# Designing an antibody Fv against citrate lyase subunit gamma

The target is citrate lyase subunit gamma from an unclassified Oceanispirochaeta, or possibly one domain of it: MQRSSDLETSAGSTGKSDVLVTVQRIKGDLKIELKSTLKNLYSESQKLIIKDTVNKLKEDHLLISVEDNQALDFVLKARLKAAVSALQRTEESS

The starting Fv, numbered sequentially along each chain, is: VH: QVQLQQPGTDLVKPGASVKLSCKASGYNILEHFMHWVKQRPGQGLEWIGNIFPGDGETNQNEKFKNKATLTVDKSSSTAYMHLSSLTSEDSAVYYCAILDPFLNYWGQGTTLTVSS VL: DIVMTQSQKFMSTSVGDRVSVTCKASQNVGISVAWYQQKPGQSPKALIYSASYRYSGVPDRFTGSGSGTDFTLTISDVQSEDLTEYFCEQAYLSSMTFGGGTKLEIK

All structures and effects on binding described here are computer predictions, not laboratory measurements.

1. What does VH D100G do? VH Asp100, in CDR-H3, rests against target Val75. The variant underperforms the starting design in silico. Glycine only grazes the target, and although VH Pro101 picks up Val75, VH Phe102 loses both Val75 and Arg79. Removing the side chain probably loosens the loop.

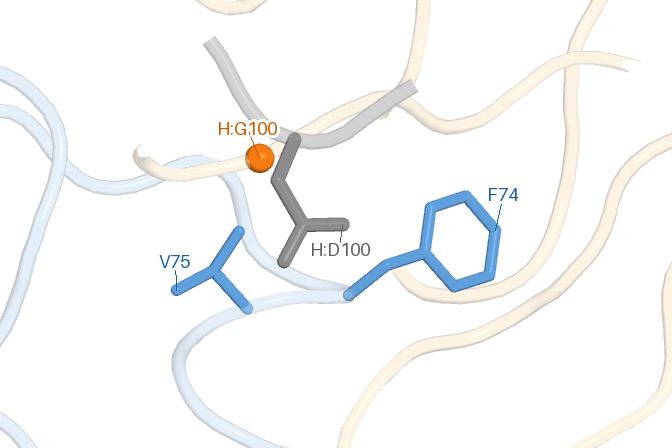
VH D100G near target Phe74 and Val75, with the old side chain in gray, the new one in orange and target residues in blue. Dashes in these pictures mark polar contacts in a single prediction; a bond that most other predictions lack is treated as absent in the text.

2. How does VL S94Y fare? VL Ser94, in CDR-L3, hydrogen-bonds to target Lys77. In silico, the variant underperforms the running best, still the starting design. Tyrosine lies against Lys77 without that bond. Target Arg79 trades its salt bridge with VH Glu31 for one with VH Asp100, and VH Phe102 loses Val75 and Arg79. The bulky ring may shift how the Fv sits.

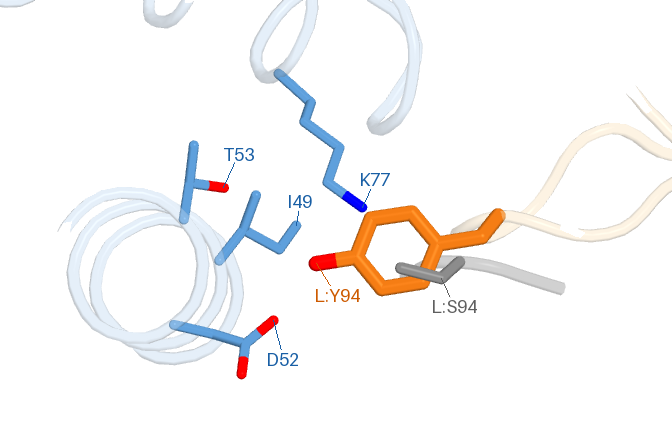
VL S94Y with target Ile49, Asp52, Thr53 and Lys77.

3. What follows from VL Y49F? This framework tyrosine touches target Ser17. The variant performs on a par with the running best in silico and is not kept. Phenylalanine touches both Lys16 and Ser17 of the target, suggesting that the ring can do the job without its hydroxyl.

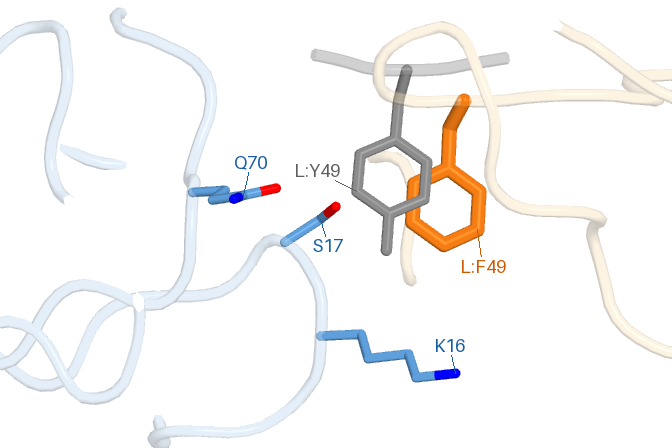
VL Y49F with target Lys16, Ser17 and Gln70.

4. And the same substitution in CDR-L3, VL Y92F? VL Tyr92 sits against target Ser45. This variant outperforms the running best in silico and replaces it. Phenylalanine contacts target Tyr42 instead. Elsewhere, VL Ser50 gains a hydrogen bond to target Ser17 and VL Ser94 loses its bond to Lys77, but both changes also accompany VL Y49F, which brings no gain. The benefit may come from shedding a poorly accommodated hydroxyl.

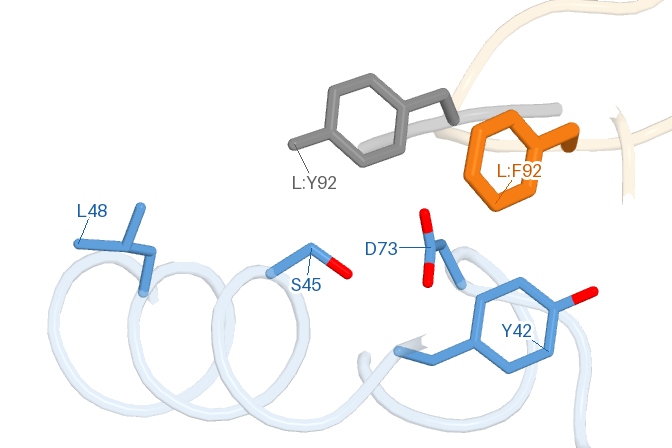
VL Y92F with target Tyr42, Ser45, Leu48 and Asp73.

5. What happens with the charge reversal VH E31R? VH Glu31, in CDR-H1, forms a salt bridge with target Arg79 in the starting design, but in the running best it simply leans on Ala82. The variant comes out about level in silico and is set aside. Arginine also leans on Ala82, so charge seems to matter little here.

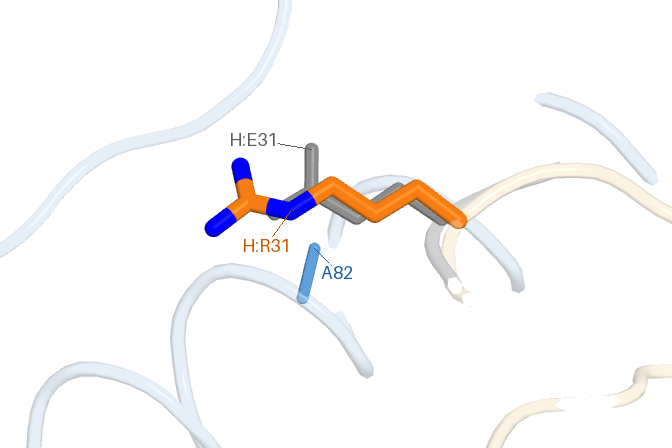
VH E31R beside target Ala82.

6. How does VH D100S compare? The aspartate being replaced still contacts target Val75. The variant underperforms the running best in silico. Serine barely reaches target Phe74 and Val75, and VH Phe102 loses Ser17. Like glycine, it is probably too small to fill the space, and it lacks a negative charge to complement nearby target Arg79.

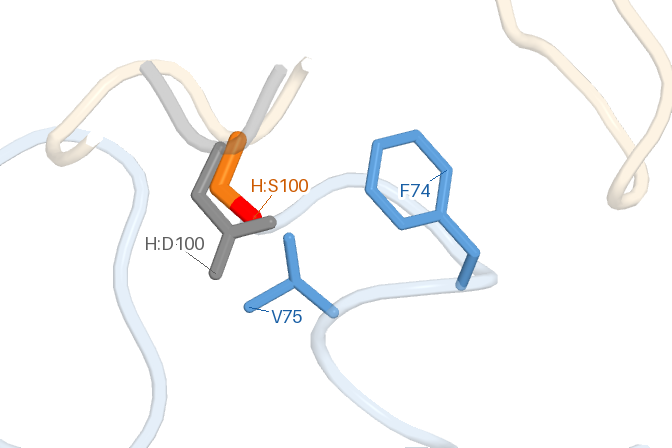
VH D100S near target Phe74 and Val75.

7. What comes of VH F102K with VL Y53E/F92E? VH Phe102, in CDR-H3, contacts target Ser17, Asp18, Val75 and Arg79, while VL Tyr53, in CDR-L2, touches Lys16 and VL Phe92 touches Tyr42. The combination underperforms by a wide margin in silico. VH Lys102 makes only a hydrogen bond to the backbone of target Lys16, VL Glu53 forms a salt bridge with that lysine, and VL Glu92 hardly meets Tyr42. The new polar bonds may not repay the lost packing and the cost of stripping water from charged groups, though no single substitution can be blamed.

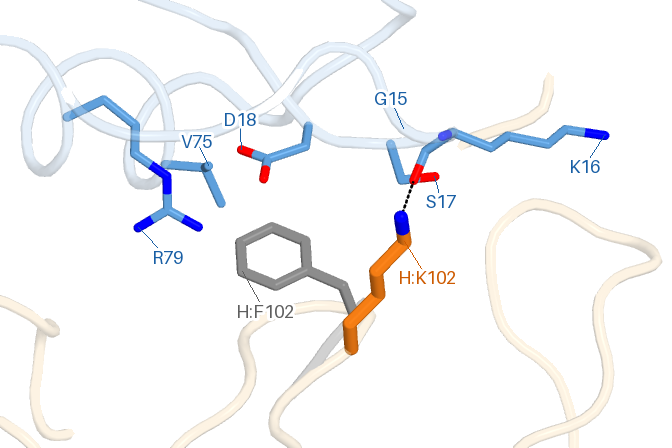
VH F102K with target Gly15, Lys16, Ser17, Asp18, Val75 and Arg79.

8. What is the effect of VL A91R? VL Ala91, in CDR-L3, nestles against target Leu72. In silico, the variant falls far below the running best. Arginine still touches Leu72, so the contacts alone do not explain the drop. A long, charged side chain is probably hard to accommodate beside the hydrophobic Leu72 and Phe74.

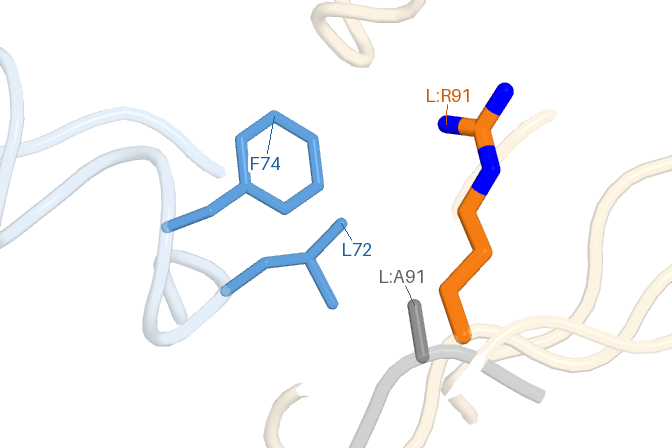
VL A91R with target Leu72 and Phe74.

9. Where does VH H35L lead? VH His35, in CDR-H1, lies against target Phe74. The variant underperforms in silico. Leucine makes no lasting contact with the target. VH Asn59 and Leu99 take up Phe74, while VH Asp100, Pro101 and Phe102 each lose a contact. Histidine's compact, flat ring probably fits here in a way that hydrophobicity alone cannot reproduce.

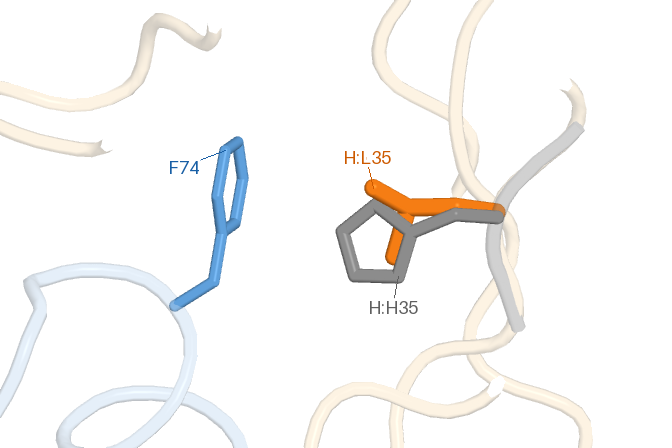
VH H35L near target Phe74.

10. What does VL S50A change? VL Ser50, in CDR-L2, hydrogen-bonds to target Ser17. The variant underperforms heavily in silico. Alanine cannot make that bond and only brushes Ser17. VH Asp100 and Phe102 also lose target Val75, and Phe102 loses Arg79, which suggests that this one hydroxyl helps hold the neighboring CDR-H3 against the target.

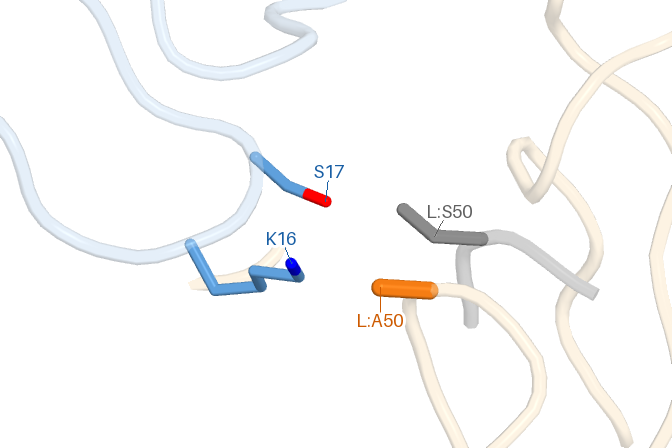
VL S50A with target Lys16 and Ser17.

11. How does VH F102Q turn out? The phenylalanine spans target Ser17, Asp18, Val75 and Arg79, a mostly polar group. In silico, the variant outperforms the running best and takes its place. Glutamine keeps the contact with Asp18 and hydrogen-bonds to Arg79 and the backbone of Ser17. Target Arg79 also gains a salt bridge with VH Asp100 and a backbone hydrogen bond involving VH Glu31. A neutral amide that both donates and accepts hydrogen bonds probably suits this pocket better than a nonpolar ring.

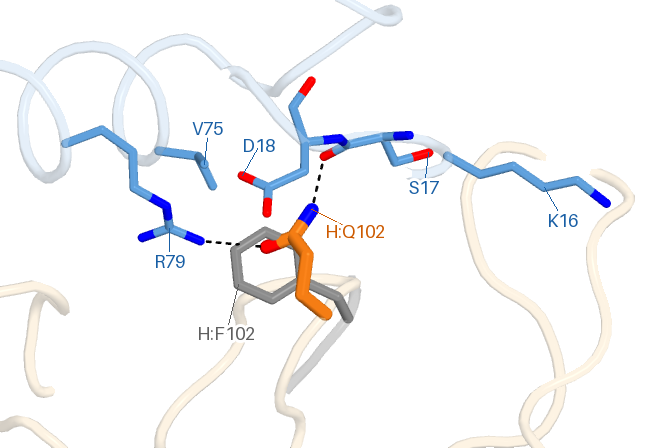
VH F102Q with target Lys16, Ser17, Asp18, Val75 and Arg79.

12. What about VL I31W? VL Ile31, in CDR-L1, only skims target Gln70 in the running best. The variant performs much the same in silico and is not adopted. Tryptophan reaches target Leu38 and Gln70, so there appears to be room for it, but the extra contact brings no clear predicted benefit.

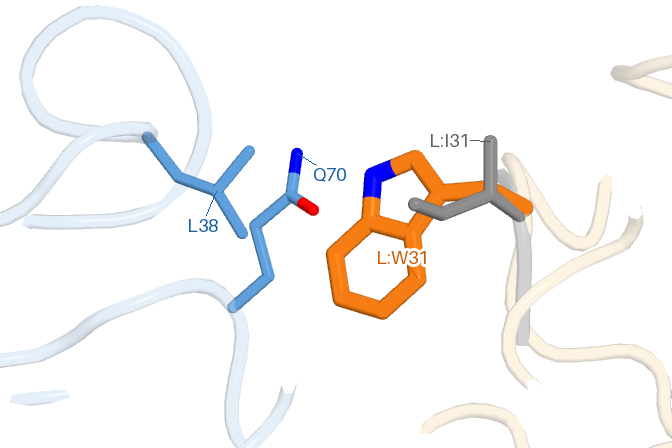
VL I31W with target Leu38 and Gln70.

13. What happens when VH H32Y/N104H accompanies VL I31W? VH His32, in CDR-H1, lightly touches target Ala78 and Arg79, VH Asn104, in CDR-H3, has no persistent target contact, and VL Ile31 skims Gln70. This variant outperforms the running best in silico, and all three substitutions are carried forward. VH Tyr32 just grazes Arg79, VH His104 stays off the target, and VL Trp31 rests on Gln70. VH Gln102 exchanges its hydrogen bonds to target Ser17 and Arg79 for one to the backbone of Lys16. These contacts do not explain the gain. Since tryptophan alone makes little difference, the VH substitutions or the combination may help by shaping the loops.

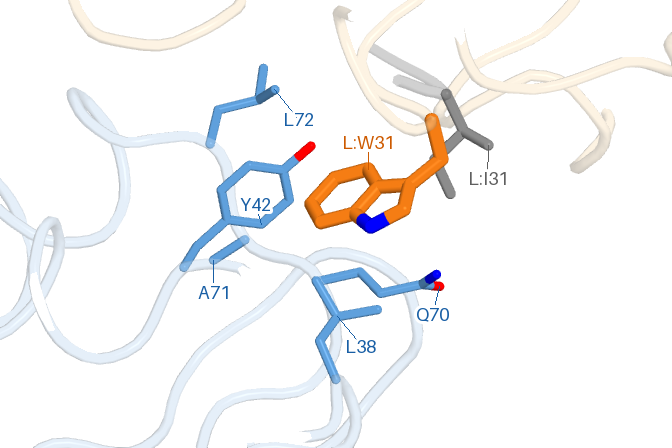
VL I31W with target Leu38, Tyr42, Gln70, Ala71 and Leu72.

14. What does VL F92S bring? VL Phe92 contacts target Tyr42. In silico, the variant roughly matches the running best, which stays unchanged. Serine gives up Tyr42 and faintly touches target Asp73. The ring contact therefore seems dispensable, which fits the idea that the earlier gain here comes from removing tyrosine.

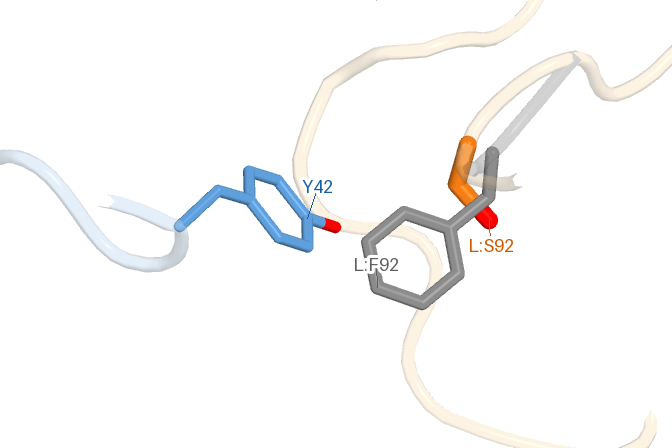
VL F92S near target Tyr42.

15. How does VH H35Y/D100S with VL A91T perform? VH His35 contacts target Phe74, VH Asp100 touches Val75 and forms a salt bridge with Arg79, and VL Ala91 contacts Leu72. The variant underperforms the running best in silico. VH Tyr35 retains Phe74, VL Thr91 moves from Leu72 to Phe74, and VH Ser100 loses the salt bridge and barely meets the target. Hydrogen bonds return between VH Gln102 and target Ser17 and between VL Ser94 and target Lys77. VH D100S is a plausible contributor, having underperformed alone, but the effects cannot be separated.

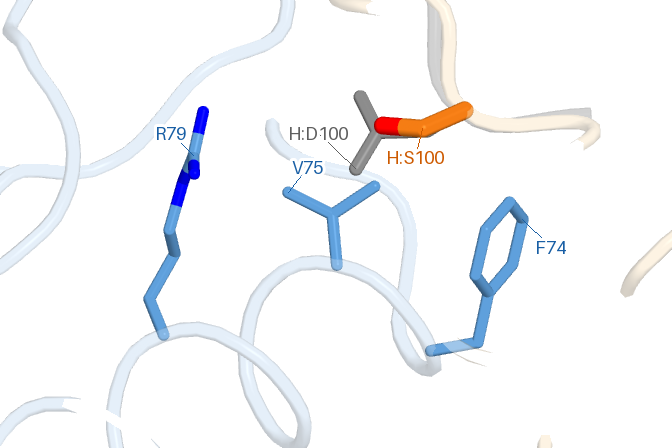
VH D100S with target Phe74, Val75 and Arg79.

The best design overall is variant 13, carrying VH H32Y/F102Q/N104H and VL I31W/Y92F. It far outperforms the starting design in silico, and its interface is predicted with confidence. Its sequence is: VH: QVQLQQPGTDLVKPGASVKLSCKASGYNILEYFMHWVKQRPGQGLEWIGNIFPGDGETNQNEKFKNKATLTVDKSSSTAYMHLSSLTSEDSAVYYCAILDPQLHYWGQGTTLTVSS VL: DIVMTQSQKFMSTSVGDRVSVTCKASQNVGWSVAWYQQKPGQSPKALIYSASYRYSGVPDRFTGSGSGTDFTLTISDVQSEDLTEYFCEQAFLSSMTFGGGTKLEIK

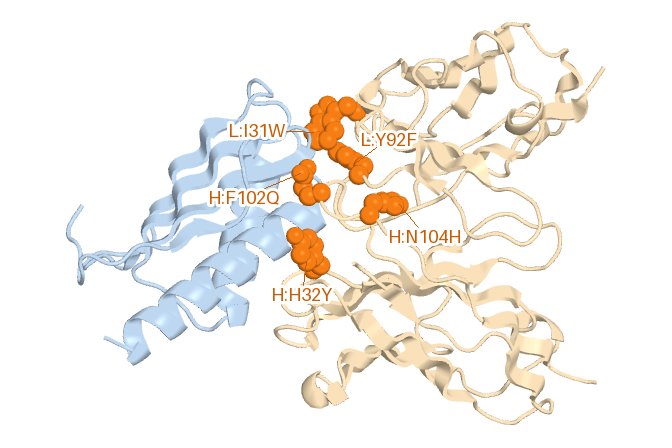
The whole final complex, with the target in pale blue, the binder in pale orange and side chains that differ from the start as orange spheres.

What does this target want from a binder? The predictions favor a close fit over its hydrophobic Leu72, Phe74 and Val75, supplied by a small VL Ala91, the ring of VH His35, and VH Asp100, which also pairs with target Arg79. VH Phe33, Phe52 and Pro101 and VL Met96 add packing, while VH Asp55 and Glu57 meet target Lys81 and, for Glu57, Lys77, though none of these is varied. Around target Lys16, Ser17 and Asp18, the predictions favor neutral hydrogen-bonding groups, namely VL Ser50 and VH Gln102.

VH position 31 and VL positions 31 and 49 tolerate the substitutions tried, and VL position 92 appears to prefer phenylalanine or serine to tyrosine. The predictions argue against shrinking VH Asp100, removing the VL Ser50 hydroxyl, placing leucine at VH position 35, arginine at VL position 91 or tyrosine at VL position 94, and trading the aromatic residues at VH 102 and VL 53 and 92 for charged ones all at once.